The surface that this minibinder covers on the flagellar protein FliS, from a Gammaproteobacteria bacterium, is mostly helical, with hydrophobic side chains bordered by polar and acidic ones. Structures and binding effects are all computed; none of these binders has been made or tested.

Target sequence: MNTNVAANAYRSVKRASIAEGSTPHSLISQLYIGAIDSIAVLINADTQNTQLRTHHINKSVAIINELQASLHRPDEDEIAGNLFSLYAYIVDQLQLERKNDNNADLQACLSILNSLQGAWSEITIAESSQ

Starting binder, 85 residues: NDDMEDLHEEQAEALRAAVIDLLENIIEEIDELLDEYDNDDLEDLRSQAQSILDDVKEGDNKALMEGIKIYVKAANYADDFEAAQ

Backbone model:
Amino acid sequence: MNTNVAANAYRSVKRASIAEGSTPHSLISQLYIGAIDSIAVLINADTQNTQLRTHHINKSVAIINELQASLHRPDEDEIAGNLFSLYAYIVDQLQLERKNDNNADLQACLSILNSLQGAWSEITIAESSQ
Amino acid sequence: NDDMEDLHEEQAEALRAAVIDLLENIIEEIDELLDEYDNDDLEDLRSQAQSILDDVKEGDNKALMEGIKIYVKAANYADDFEAAQ
């Protein structure tokens, strides 16, 4: 993978933000909300509704992968590394859910994501005023 | 590249705030259970969560993932305990 992949991903987020009339910060907030909504559907889904469950597992995993991809230098920065590990934990729980493993803890995932989204939304206002 | 550094700092701030929120919420839930019931394990979990919360508030970044781990452990124990009552 060439060294320009991270720079290209950054520029893609920046261009999407301009085209949509939103900030990169608001795009991250939308990812949190999307994952929260999708996992909430999973928690409430009939375990025999395989189509609905598979759809939302795939959707939530894809969203968490995008959140992981937004991290800057997770292999060098302690906080970015912690977030990377936290997102990896959430993906692991979703893969357990895919296997119908009773150890899957989607409620913990939802609580973590709700707290992240809440904290994230409070930061957005301060950045835009700078 | 300032935009990436701003987003990075915001992600870091969000993680810290989220861990504090999770720990404060589980401590409050445990305190409500301890008002009604005796349970040494809940008291031990509360003590661990409070110690980690204090470390996070003092800026100890190594406590962040310990905060997530104790939150998950305490939440699961509290749920199982409450369901058994």

Binder helix 1 runs past target residues W120, A119, L116, S115 and L83, while helix 3 meets N82, L86 and S111. Mutations are always in the binder. Each candidate is made from, and compared with, the template: the best design so far, initially the starting binder.

The first candidate combines M4I and L15K in helix 1, where M4 rests against target H72 and L15 against target L83. It is predicted to bind far more weakly, and no reliable complex emerges. Placing a charged lysine against a hydrophobic leucine is the likelier problem, although M4I may contribute.

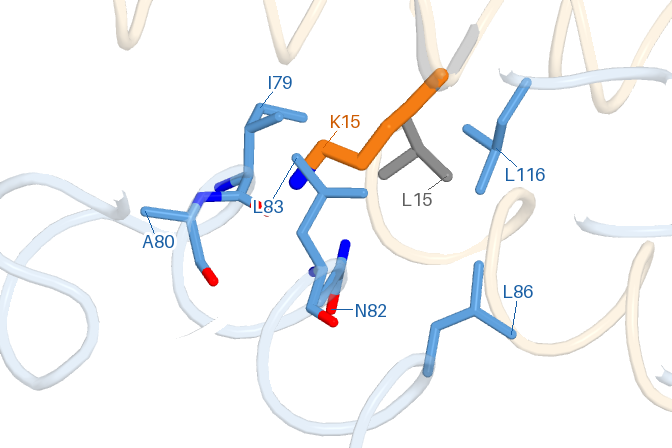
L15K, overlaid on the template's pose near target L83 and L86, with the old side chain gray, the new one orange and target residues blue. These views use one predicted model apiece and draw its polar contacts as dashes; the description keeps to bonds found in a majority of the models.

E10M replaces a helix 1 glutamate that lies against target W120 and I123, close to the like charge of target E127. The predicted gain is large, and this candidate becomes the template. Methionine keeps the W120 and I123 contacts, probably suiting these nonpolar surfaces better while removing the repulsion from E127.

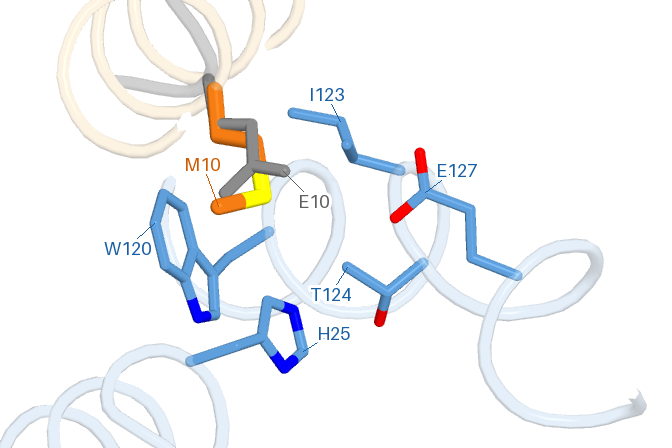
E10M with target W120, I123 and E127.

A14S alters an alanine seated against target A119 and W120, and K62F a helix 3 lysine that only grazes target E78. Together they are predicted to be strongly deleterious. S14 keeps the same neighbours and F62 leans on E78, but binder M65 loses target L86. A hydroxyl may be poorly accommodated in the nonpolar site at position 14, though the two effects cannot be separated.

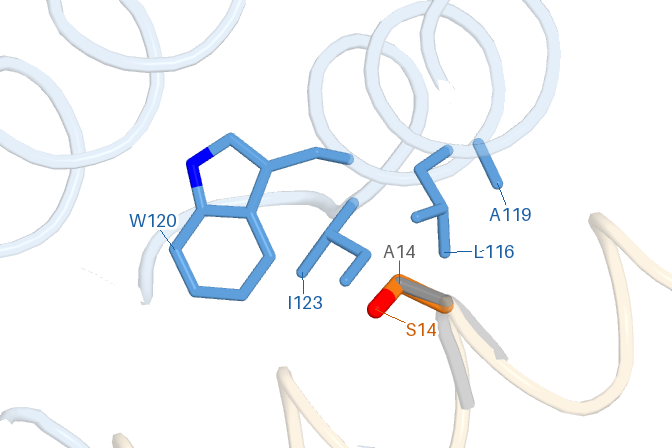
A14S beside target A119 and W120.

Q11M is paired with A14V. Binder Q11 hydrogen-bonds to target S70 and touches L83 and W120, while A14 adjoins target A119 and W120. Much weaker binding is predicted. M11 contacts target L71 and L83, giving up the hydrogen bond and W120, and V14 additionally reaches L116 and I123. Binder N61 and M65 lose target E78 and L86, respectively. The missing hydrogen bond, or a valine wedging the helices apart, could be responsible.

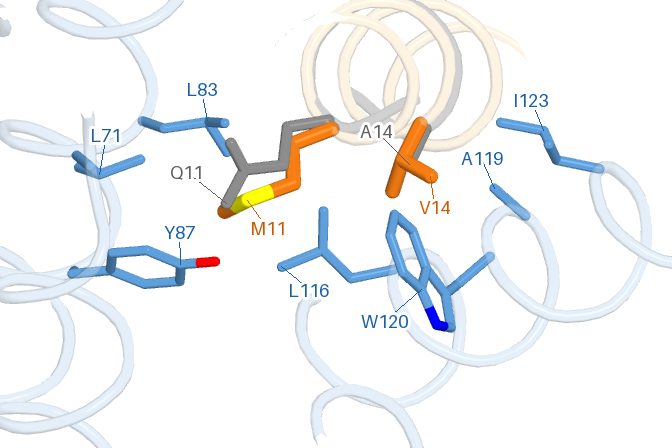
Q11M and A14V among target L71, L83, A119 and W120.

D3Q changes a residue with no persistent target contact, and M10I changes the methionine lying on target W120 and I123. The result is a large predicted loss. Q3 just brushes target P24, while I10 retains both partners and adds target H25. These contacts do not explain the loss, but a β-branched side chain may fit less well than flexible methionine.

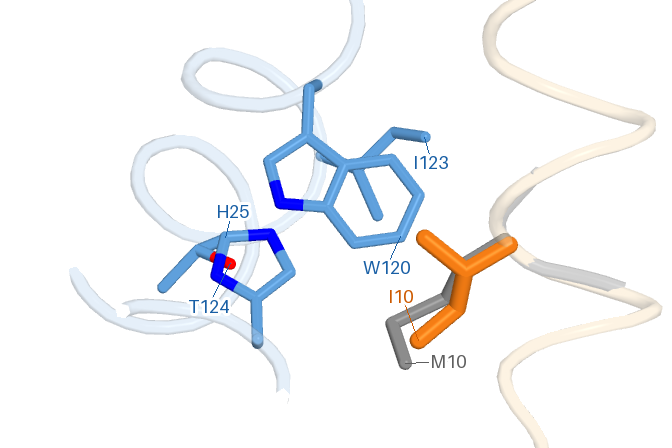
M10I with target H25, W120 and I123.

M10I, again at target W120 and I123, next accompanies K62E, at the lysine skimming target E78. This combination is predicted to be very harmful. I10 makes the same contacts as before, and E62 brings a negative charge near E78. Repulsion may contribute, but two large losses sharing M10I suggest that hydrophobicity alone is insufficient at position 10.

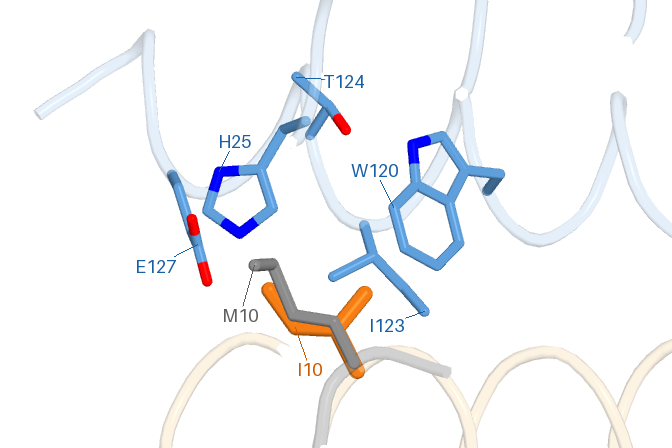
M10I amid target H25, W120, I123 and E127.

In the E13A and L22S candidate, the residues replaced are a glutamate touching target I123 and a leucine nestled against target S111, I112 and S115. Binding is predicted to be far weaker, with no dependable placement of the binder. Both side chains shrink, and a small polar serine seems especially ill suited to covering I112.

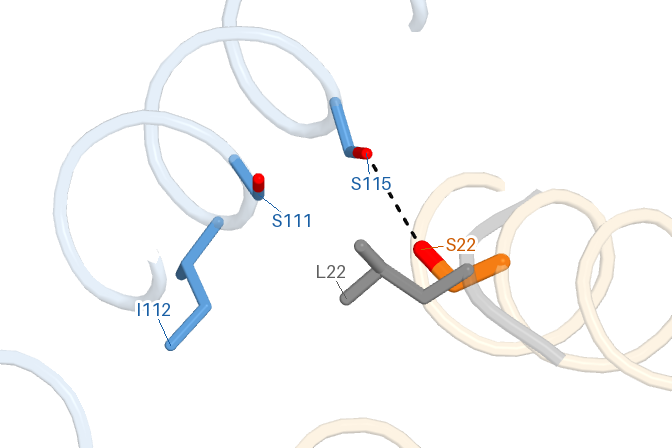
L22S opposite target S111, I112 and S115.

A14V and A18Y enlarge two alanines a helical turn apart, the first facing target A119 and W120, the second S115 and L116. A large loss is predicted, and the binding mode becomes uncertain. The helices probably approach too closely here to admit the added bulk, particularly a tyrosine ring.

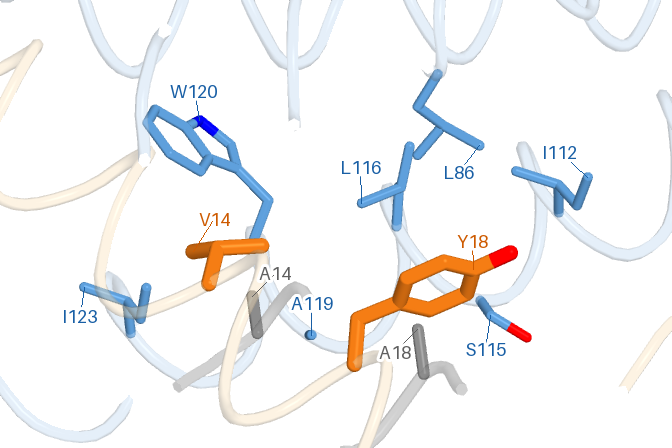
A18Y and A14V along target S115, L116, A119 and W120.

I26V shortens a helix 1 residue that makes no steady contact with FliS, while M65I replaces a helix 3 methionine spanning target N82, S85 and L86. The pair is predicted to be deleterious. V26 remains out of contact, and I65 keeps only N82. Isoleucine may lack the reach for L86, although I26V could also affect the binder's own fold.

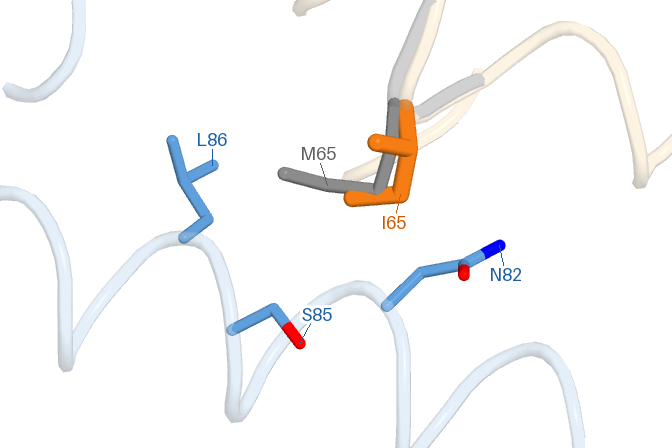
M65I near target N82, S85 and L86.

L22A trims the leucine at target S111, I112 and S115, and N76Y replaces a helix 3 asparagine hydrogen-bonded to target D105. This candidate is predicted to bind much more weakly and has no well-defined docked position. Less hydrophobic cover for I112, disruption of the D105 bond, or both could account for this.

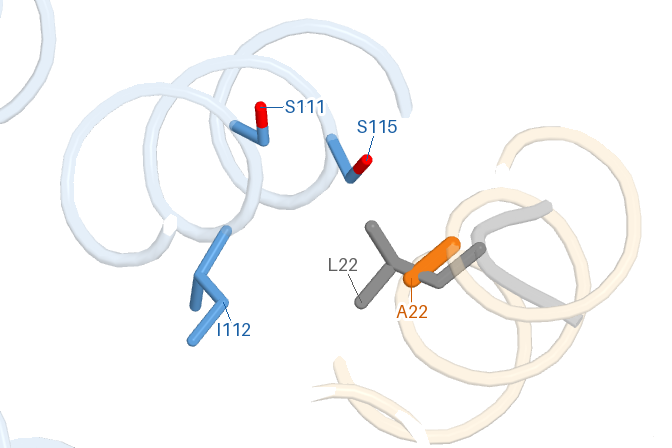
L22A facing target S111, I112 and S115.

A14P and A18G exchange the alanines that meet target A119 and W120, and S115 and L116, respectively. The predicted effect is severely harmful, and the complex cannot be modelled reliably. Proline interrupts helical hydrogen bonding and glycine loosens the backbone, so helix 1 itself may be destabilized.

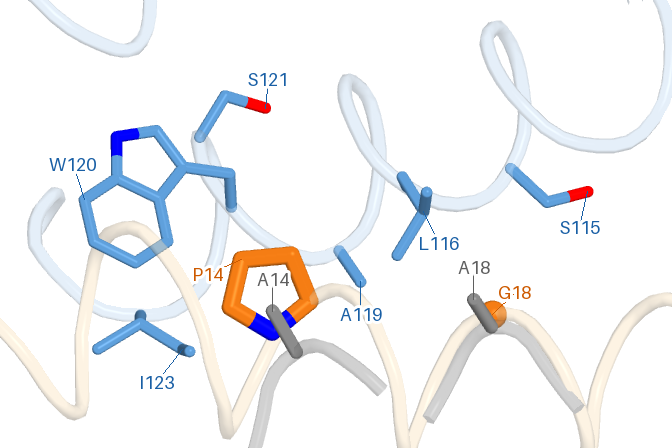
A14P and A18G, superposed on the template's pose beside target S115, L116, A119 and W120.

M65F alone substitutes a ring for the methionine across target N82, S85 and L86. Weaker binding is predicted. Yet F65 keeps these partners, reaches target Y89 and forms a backbone hydrogen bond with N82, while binder K62 and L64 settle against target E78 and N82, respectively. The richer contacts leave the loss unexplained; methionine may simply adapt to this surface better than either phenylalanine or isoleucine.

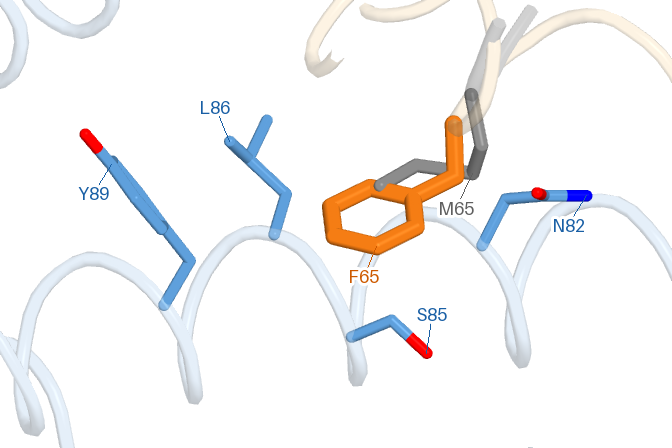
M65F with target N82, S85, L86 and Y89.

E13Q neutralizes the glutamate beside target I123, and L22M swaps the leucine at target S111, I112 and S115. The outcome is a predicted loss. Q13 still touches I123, but M22 no longer contacts S111, and binder M65 slips off target L86. Considered with the serine and alanine candidates, this suggests that leucine's shape matters at position 22, though none changes it in isolation.

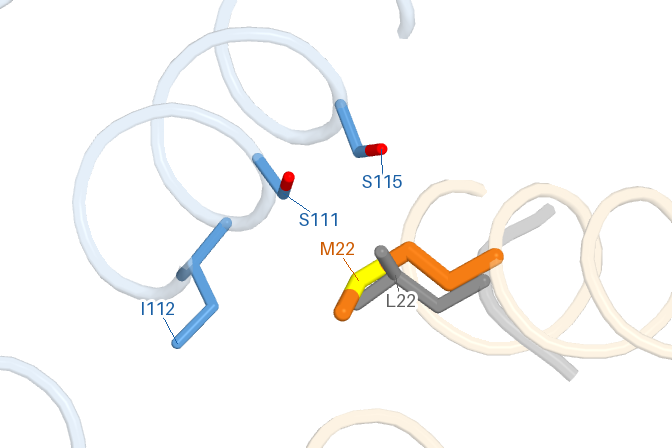
L22M next to target S111, I112 and S115.

A14V and L15V put valines in place of the alanine at target A119 and W120 and the leucine at target L83. They are predicted to be highly deleterious, leaving no trustworthy bound arrangement. Valine may be too wide for position 14 and too short for position 15, and it favors helices less than either original residue.

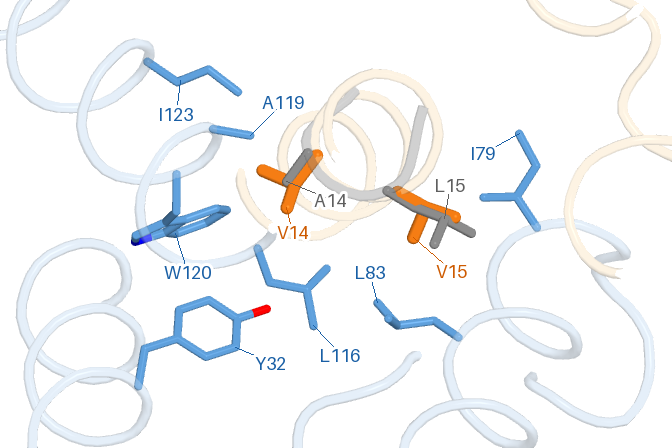
A14V and L15V with target L83, A119 and W120.

E13M replaces the glutamate on target I123, and A17W an alanine in marginal contact with target A119. The pair is predicted to be neutral, so the template stands. M13 retains I123, and W17 spreads over target A119, E122 and I123. These positions probably lie at the rim, where bulk fits but adds little.

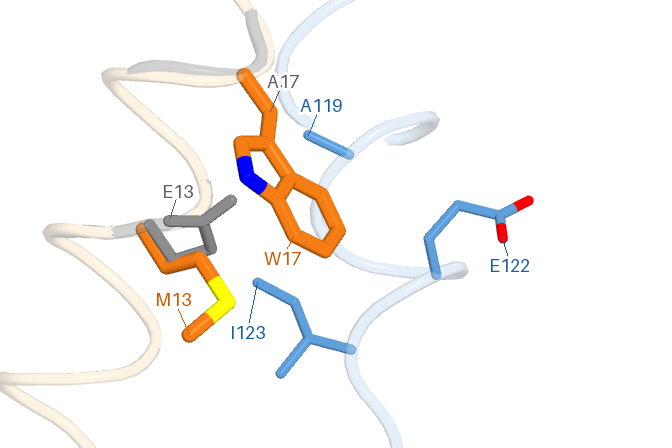
A17W and E13M by target A119, E122 and I123.

M4W enlarges the residue resting on target H72 near the binder's N terminus. It is predicted to be harmless, without benefit, and is not retained. W4 leaves H72 and only skims target S70, suggesting that the original contact contributes little.

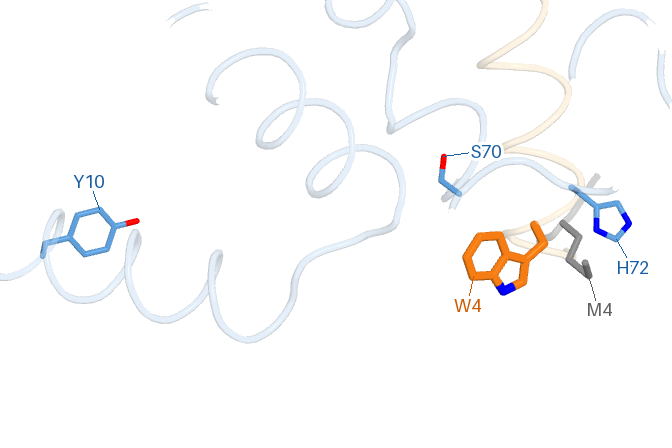
M4W near target S70 and H72.

L64K and Y71F both lie in helix 3, where L64 lightly touches target I79 and N82, and Y71 contacts and hydrogen-bonds to target S111. Far weaker binding is predicted. K64 only grazes N82, and F71 lies against target A108, S111 and I112 without the hydrogen bond. Binder V72 gains target Y89, while binder N61 loses target I79. Removing the hydroxyl may be costly, as may introducing a charge where leucine could support the helix bundle.

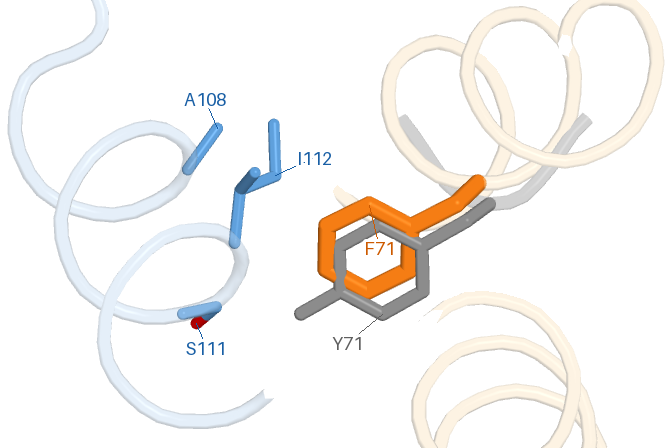
Y71F against target A108, S111 and I112.

E13R reverses the charge beside target I123, and L15F enlarges the leucine on target L83. This candidate is predicted to bind more tightly and becomes the template. R13 keeps I123 and forms a salt bridge with target E127, while F15 extends across target N82, L83 and L86. Charge complementarity and fuller hydrophobic coverage are both plausible causes, and neither is tested alone.

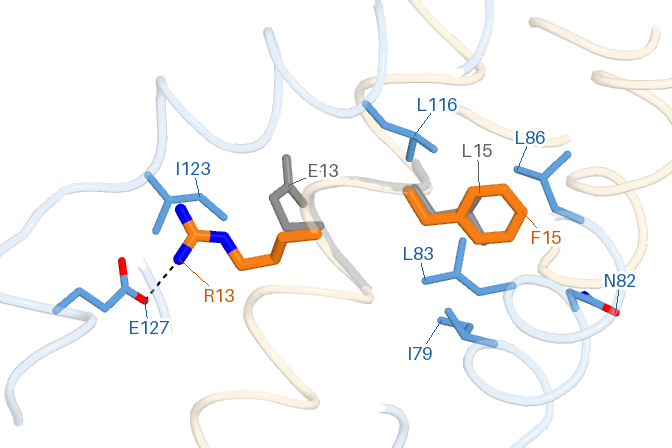
L15F and E13R with target N82, L83, L86, I123 and E127.

The best design overall carries E10M, E13R and L15F. It has a confidently modelled interface and is predicted to bind far more tightly than the starting binder.

Final sequence: NDDMEDLHEMQARAFRAAVIDLLENIIEEIDELLDEYDNDDLEDLRSQAQSILDDVKEGDNKALMEGIKIYVKAANYADDFEAAQ

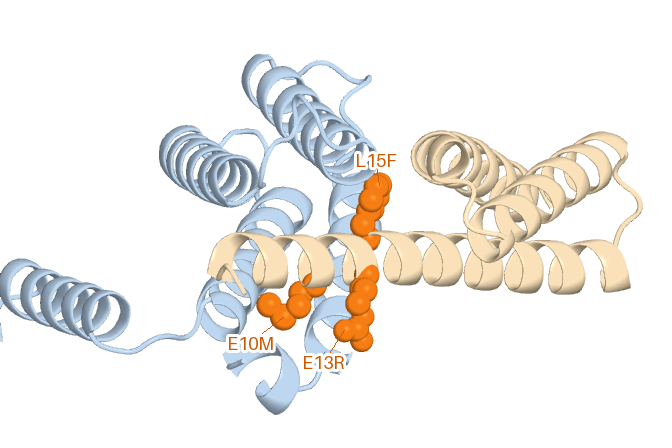
The final complex, with the target pale blue, the binder pale orange and side chains that differ from the start as orange spheres.

Against FliS, the predictions favor a helix 1 with methionine at binder position 10 over target W120 and I123, the only benefit traced to a single mutation. Arginine at 13, for target E127, and phenylalanine at 15, for target L83 and L86, are favored as a pair. Mostly on the evidence of paired mutations, they also favor alanines at binder positions 14 and 18, where the helices meet closely, and leucine at 22 against target I112. In helix 3, methionine is preferred at 65, across target N82 and L86. The hydrogen bonds from binder Q11, Y71 and N76 to target S70, S111 and D105, respectively, appear worth keeping.

The predictions disfavor acidic residues near target E127 and possibly E78, charge against target L83, β-branching at binder positions 10, 14 and 15, smaller residues at 22, and helix breakers within helix 1. Extra bulk at binder positions 4 and 17 appears tolerated but brings no predicted gain, and additional contacts alone are a poor guide to improvement.